# Reshaping a minibinder against an EF-hand domain

A phenylalanine sits in one of this target's helices, and side chains from the binder's helices and strands gather around its ring. The target is EF-hand calcium binding domain 2 from Percomorphaceae, and the design facing it is a 94-residue minibinder. None of these binders has been made or assayed, so every structure and outcome here is computed.

Target sequence: MAENTSTAVSDVHKKIKAAFEAFDYQSNSTVDVREIGTIVYSLGCFPSRTELHDFLTEVGEDHTGCVHLDRFLPAMTEVLMENRFPPVSEVTLLQAFEVLDKEKKGYLESEELTKYLTQEASNKIKQKNNK

Starting design: SVLSILRTLANIFSKKPEVERAEIINENDEEPEEEEDVTRAALIFYFKDGSQLTARLSFSPGKRPPYSMEFEANSPAGFRLLYQILQFLRDLAQ

That phenylalanine is the target's F97, part of a hydrophobic patch with L93, A96 and L100. The binder's second helix lies across this patch and a neighboring surface formed by the target's T38, Y41 and F46. Each trial alters the current lead, the best design so far, which is initially the starting design. Substitutions are always in the binder.

## Trial 1: S14E

What does a negative charge do in place of S14, a first-helix residue with no stable contact to the target?

Prediction: The design ranks higher, and S14E enters the current lead. The glutamate makes no lasting contact either, so the interface offers no explanation.

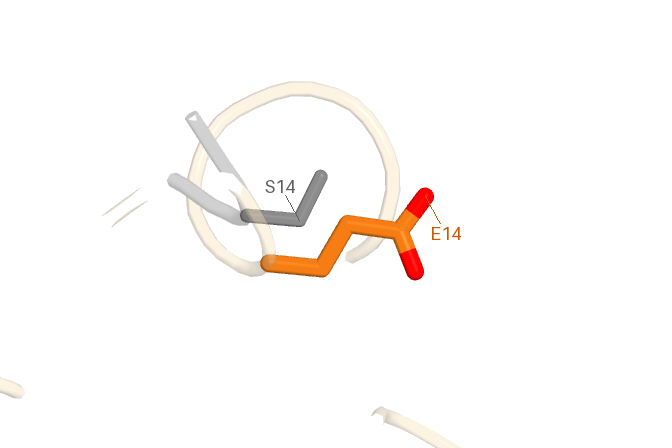
S14E, with the old side chain gray and the new one orange; target residues, blue in these close-ups, are too distant to appear here. Dashes in these pictures mark polar contacts in a single prediction; only those that persist from model to model count as bonds in the text.

## Trial 2: R90S and D91A

In the binder's second helix, R90 rests on the target's F46 and hydrogen-bonds to the P47 backbone, while D91 forms a salt bridge with the target's R49. What if they become serine and alanine?

Prediction: The pair ranks far lower. S90 only grazes the target's V88 and T92, A91 has no stable partner, and the binder shifts. Losing the polar anchors probably matters, though the two substitutions cannot be weighed separately.

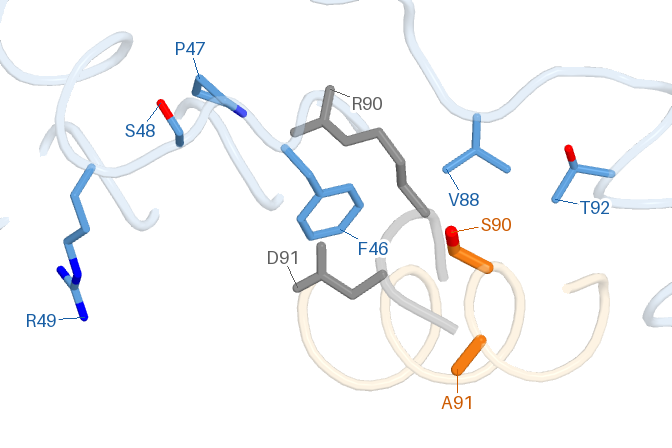
R90S and D91A, with target residues including F46, P47, R49 and T92.

## Trial 3: L86F

The binder's L86, midway along the second helix, nestles against the target's Y41, F46 and V88. How does phenylalanine fare there?

Prediction: It ranks lower. The ring keeps F46 and V88 but trades Y41 for S42 and G44. The binder moves, and its L82 also leaves Y41, suggesting that the extra bulk disturbs packing around that tyrosine.

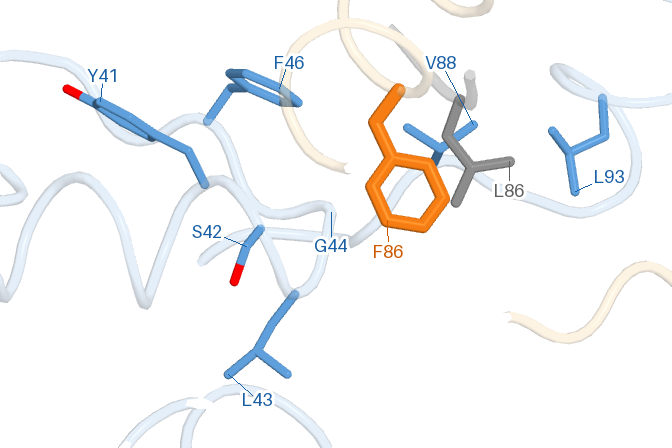
L86F among target residues including Y41, S42, G44, F46 and V88.

## Trial 4: A93Q

Near the end of the second helix, the binder's A93 touches the target's T92, Q95 and A96. What happens with a longer, polar glutamine?

Prediction: This variant ranks lower than the current lead. Q93 retains T92 and Q95 but loses A96, and the pose changes. A small side chain may let the helix end sit closer.

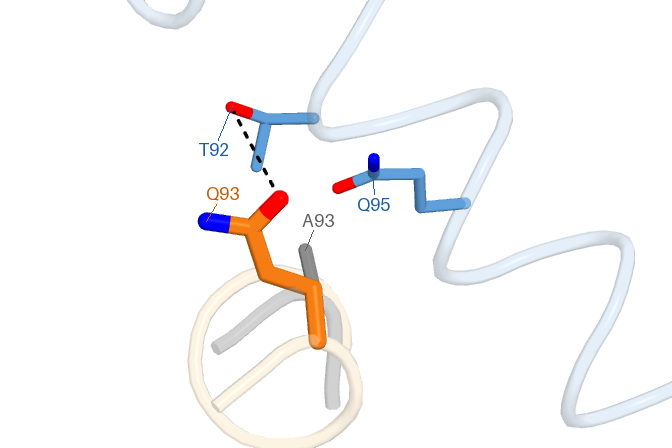
A93Q beside the target's T92 and Q95, with the old binder overlaid on the new pose.

## Trial 5: P65Q

The binder's loop residue P65 leans on the target's E90 and L94. Does a more flexible glutamine change anything?

Prediction: The ranking holds about level, and the current lead stays. Q65 touches only E90 as the binder repositions, so proline's contact with L94 seems dispensable.

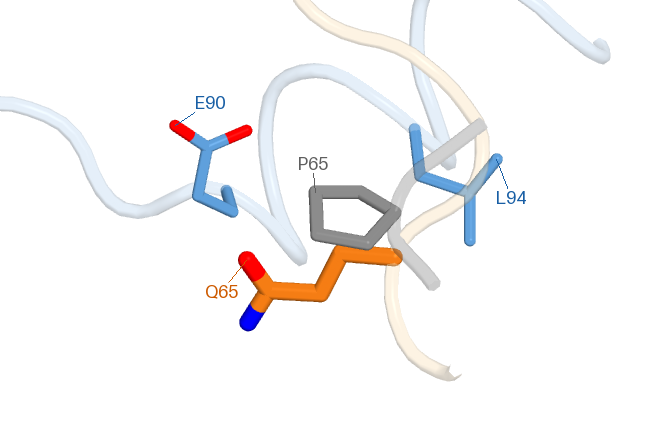
P65Q with the target's E90 and L94.

## Trial 6: D91Y

What if the binder's D91, the salt-bridge partner of the target's R49, becomes tyrosine?

Prediction: Tyrosine ranks lower. The salt bridge disappears, the ring merely brushes the target's Y116, and the binder shifts. A neutral aromatic apparently cannot replace the charge pairing, which fits the loss of D91 in trial 2.

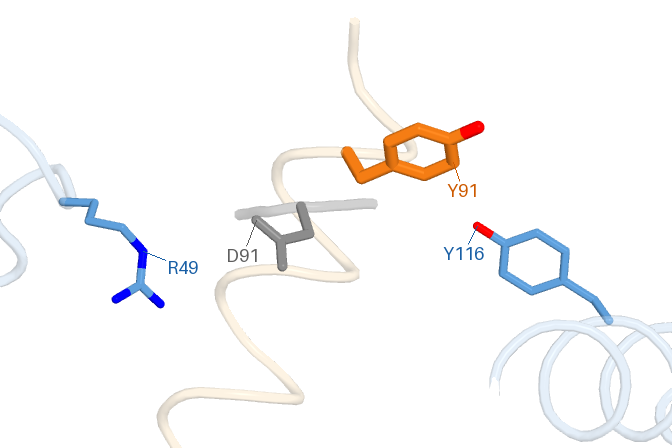
D91Y with the target's R49 and Y116.

## Trial 7: L82E

On the second helix, the binder's L82 lies against the target's Y41. What comes of exchanging this hydrophobic side chain for glutamate?

Prediction: The design ranks far higher and becomes the current lead. E82 still lies against Y41 and now hydrogen-bonds to it. Glutamate probably suits both parts of tyrosine, offering methylene groups to the ring and a carboxylate to the hydroxyl. Elsewhere, the binder's S4 meets the target's K104 and replaces the binder's Y67 as a hydrogen-bond partner of the target's D101.

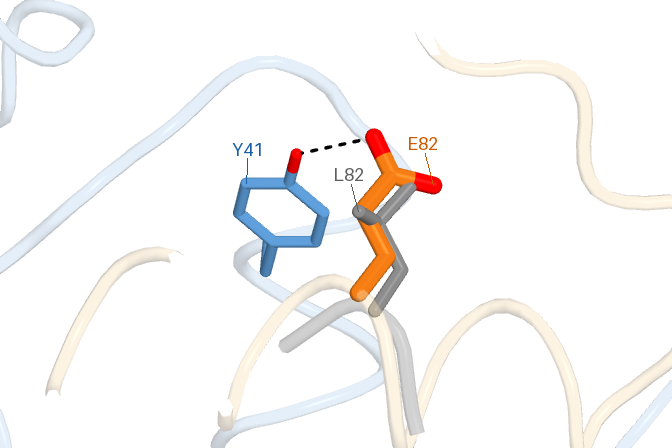
L82E next to the target's Y41.

## Trial 8: E82L and L92V

The binder's E82 bonds to the target's Y41, and its L92, farther along the helix, contacts the target's A96, V99 and L100. How do leucine at 82 and valine at 92 compare?

Prediction: Together they rank far lower. V92 keeps the same partners, while L82 touches Y41 without a hydrogen bond, and the binder's T8 and L9 leave the target's L100. Given trial 7, reverting position 82 could explain the drop, although valine's share is unknown.

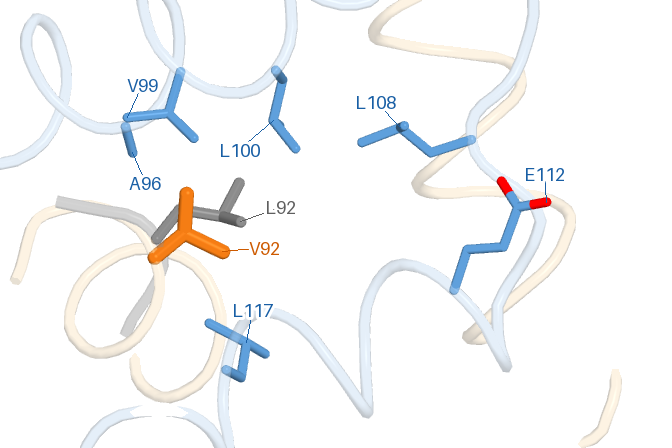
L92V with target residues including A96, V99 and L100.

## Trial 9: F79T and E82M

The binder's F79 sits on the target's S42, a helical turn from where E82 engages the target's Y41. What do threonine at 79 and methionine at 82 bring?

Prediction: The result ranks far lower. T79 scarcely reaches the target's T38, M82 has no lasting contact, and the binder's Y83 loses the target's G37 and T38. This stretch of helix appears to loosen, and either substitution could contribute.

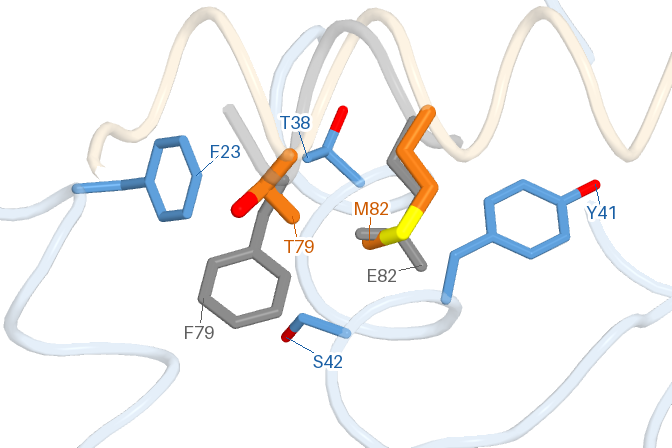
F79T and E82M with the target's F23, T38, Y41 and S42.

## Trial 10: I12G

In the first helix, the binder's I12 only skims the target's L113 and Y116. What happens without its side chain?

Prediction: The ranking is essentially unchanged, and glycine is not kept. G12 lightly meets the target's L113 and L117, while the binder's F13 and K16 settle against L117. Isoleucine seems to contribute little here.

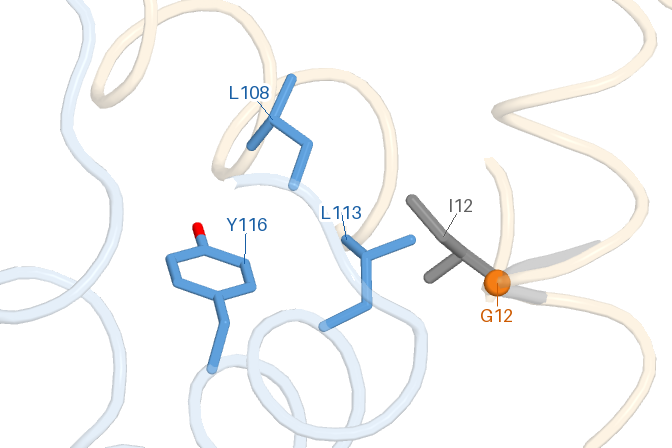
I12G with the target's L108, L113 and Y116.

## Trial 11: I12T

How about threonine, branched like isoleucine but polar, at that same lightly engaged position?

Prediction: It ranks about the same, leaving the current lead in place. The pose moves and T12 has no stable contact, again suggesting a tolerant position at the interface's edge.

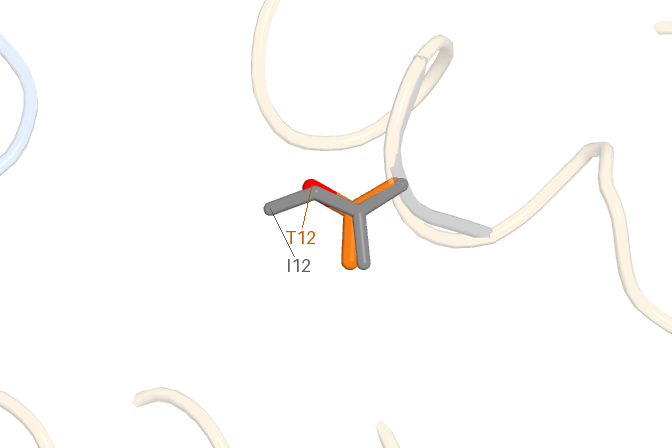
I12T, with the old binder overlaid on the new pose and no target residue near enough to draw.

## Trial 12: P76Y and E82M

Early in the second helix, the binder's P76 rests against the target's F23. What if it becomes tyrosine while E82, the partner of the target's Y41, becomes methionine?

Prediction: This combination ranks far lower. Y76 hardly meets F23, M82 touches Y41 without a hydrogen bond, and the binder's R80 loses its salt bridge to the target's E35. The missing glutamate is a likely contributor, but P76Y may also cost something.

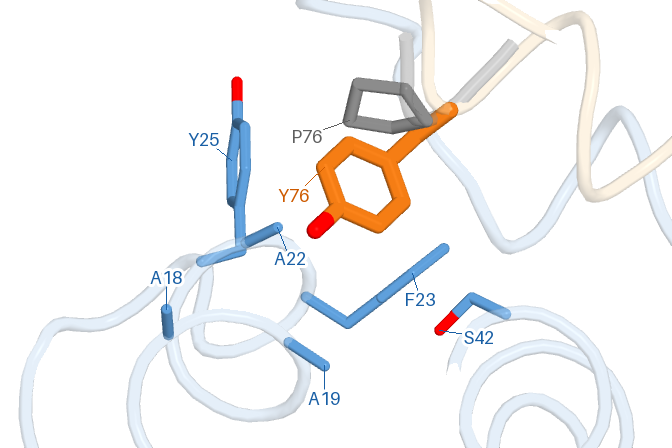
P76Y with target residues including A22, F23 and Y25.

## Trial 13: K63S and L89F

The binder's K63 lies in a loop with no regular target contact, while its second-helix L89 sits among the target's L93, A96 and F97. How do serine at 63 and phenylalanine at 89 fare?

Prediction: The pair ranks higher, and both join the current lead. F89 keeps leucine's partners and adds L100, S63 stays unengaged, and the binder's Y67 takes back the hydrogen bond to the target's D101 from S4. Fuller coverage of the hydrophobic patch is a plausible reason, though neither substitution is tested alone.

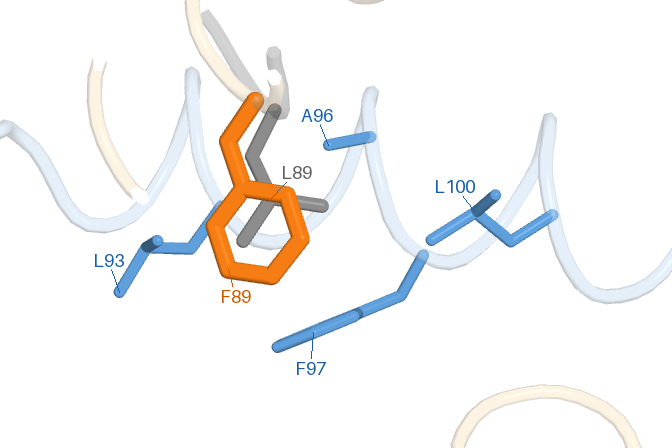
L89F with the target's L93, A96, F97 and L100.

## Trial 14: F59Y and L86F

The binder's F59, on the third strand, has no persistent target contact, and its L86 touches the target's Y41, F46 and V88. What follows from tyrosine at 59 and phenylalanine at 86?

Prediction: The design ranks roughly level, and neither is kept. Y59 remains unengaged, while F86 holds leucine's contacts and adds the target's L93. Retaining Y41 may explain the difference from trial 3, so the ring's effect seems to depend on the surrounding sequence.

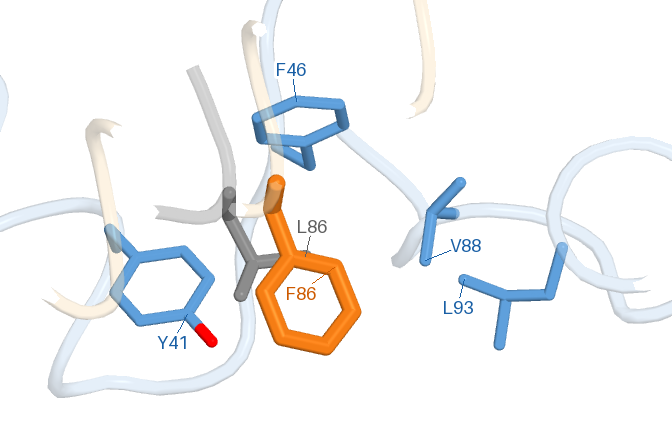
L86F with the target's Y41, F46, V88 and L93.

## Trial 15: L57M

On the third strand, the binder's L57 presses against the target's F97. Does methionine behave differently?

Prediction: The two rank about equally, so leucine stays. M57 also meets F97, and its similar size and hydrophobicity presumably let it do the same job.

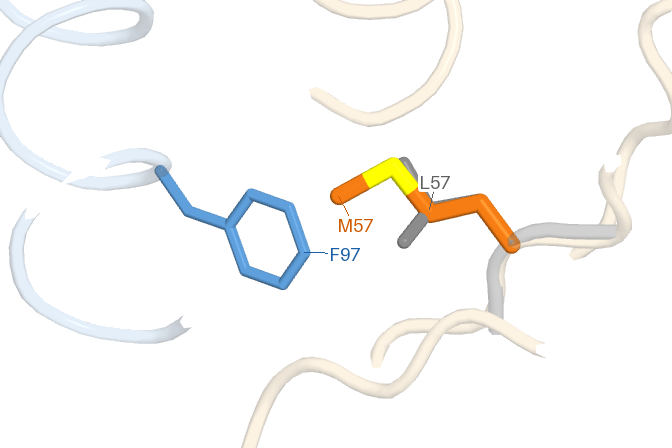
L57M beside the target's F97.

## Trial 16: L57K and L92I

The binder's L57 contacts the target's F97, and its L92 now contacts the target's A96 and L100. What about lysine at 57 and isoleucine at 92?

Prediction: The ranking hardly moves, and the current lead stands. K57 still lies against F97, probably through its hydrocarbon stem. I92 adds the target's V99, while the binder's P66 and Y67 lose their respective links to the target's L94 and D101. Gains and losses may cancel.

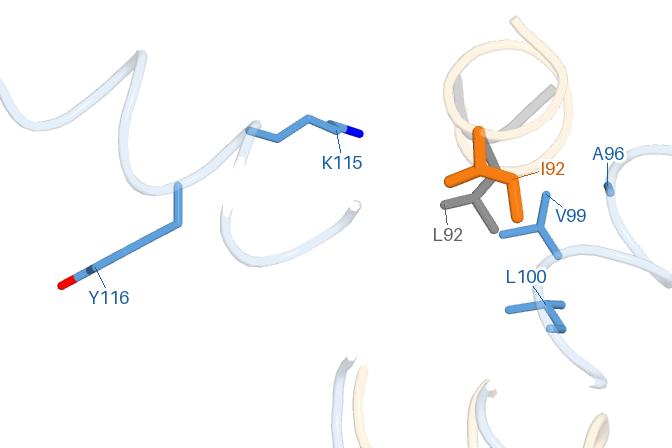
L92I with target residues including A96, V99 and L100.

## Trial 17: Q52R

The binder's Q52, also on the third strand, makes no sustained contact with the target. What does a positively charged arginine do?

Prediction: It ranks on a par with the current lead and is not adopted. Although the pose shifts, R52 finds no partner, which probably leaves its charge little to act on.

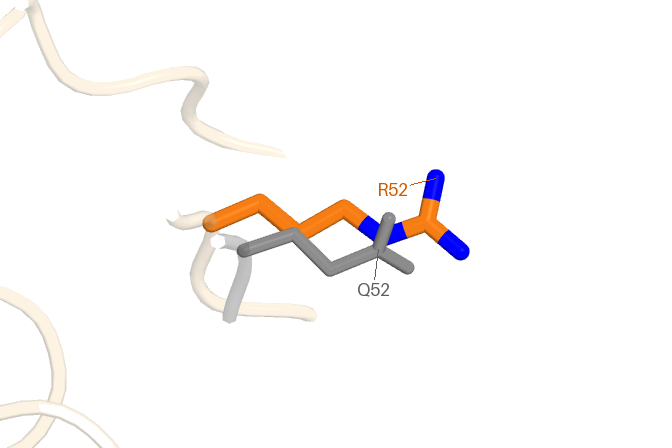
Q52R, with no target residue close enough to show.

## Trial 18: E14S

What happens when the binder's E14, which has no stable target contact, returns to serine?

Prediction: The reversal ranks about the same, so E14 remains. Serine is equally unengaged. The advantage seen in trial 1 may depend on the rest of the sequence or reflect variation in the calculation.

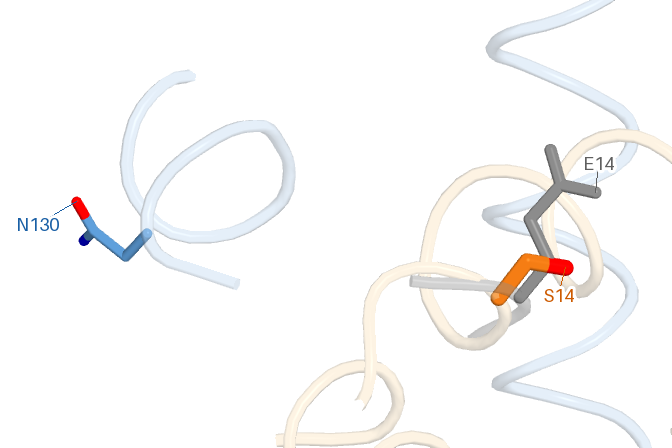
E14S with the target's N130.

## Trial 19: Q87F

In the second helix, the binder's Q87 lies against the target's F46. How does an aromatic side chain fare beside that ring?

Prediction: Phenylalanine ranks far lower. F87 keeps F46 and adds the target's R49, so the contacts alone do not explain the fall. One possibility is that a bulky nonpolar ring is a poor neighbor for that charged arginine.

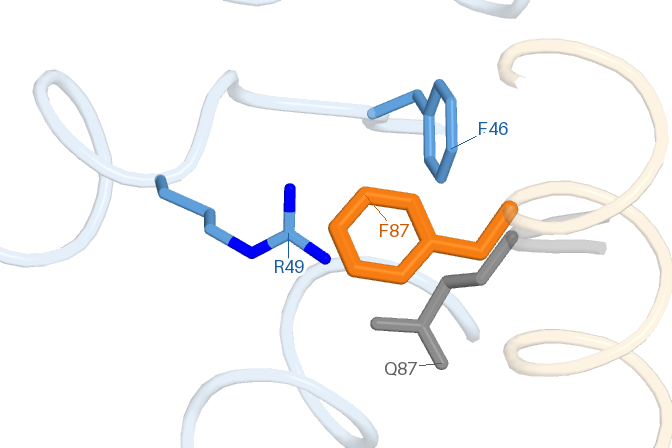
Q87F with the target's F46 and R49.

## The final design

The best design overall comes from trial 13. It carries S14E, K63S, L82E and L89F, ranks far higher than the start, and has a confidently predicted interface.

Final sequence: SVLSILRTLANIFEKKPEVERAEIINENDEEPEEEEDVTRAALIFYFKDGSQLTARLSFSPGSRPPYSMEFEANSPAGFRLEYQILQFFRDLAQ

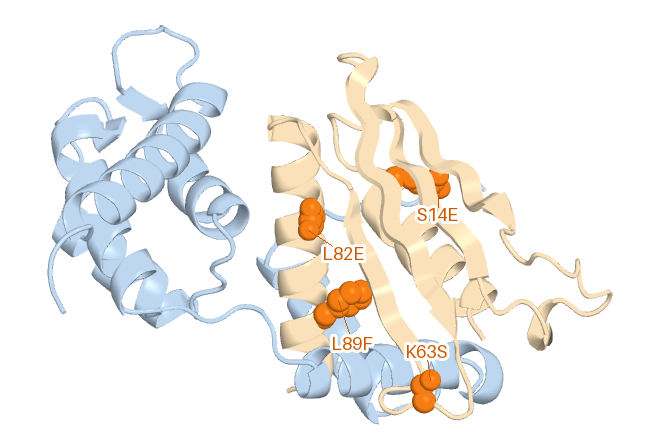
The final complex, with the target pale blue, the binder pale orange and side chains that differ from the start as orange spheres.

## What this target wants

The predictions favor a second helix that combines hydrophobic packing with well-placed polar groups. The clearest preference is glutamate at binder position 82, both touching and hydrogen-bonding to the target's Y41. Aspartate at 91 is favored opposite the target's R49. The binder's F79, P76 and R90 look worth preserving, though each is changed only alongside another residue. Its R80 and Y83, never substituted, also anchor this side in the model.

Around the target's F97 and L100, the favored design has phenylalanine at 89, with the caveat that it arrives together with K63S, and hydrocarbon packing from positions 57 and 92. The binder's I5, Y67 and M69 complete the cluster around F97. Positions 12, 52 and 65 appear tolerant, and the evidence for glutamate at 14 is mixed.

The predictions argue against removing the carboxylate at 82 or 91, enlarging the alanine at 93 to glutamine, or putting phenylalanine at 87. At 86, leucine is the safer choice, since designs with phenylalanine there at best draw level.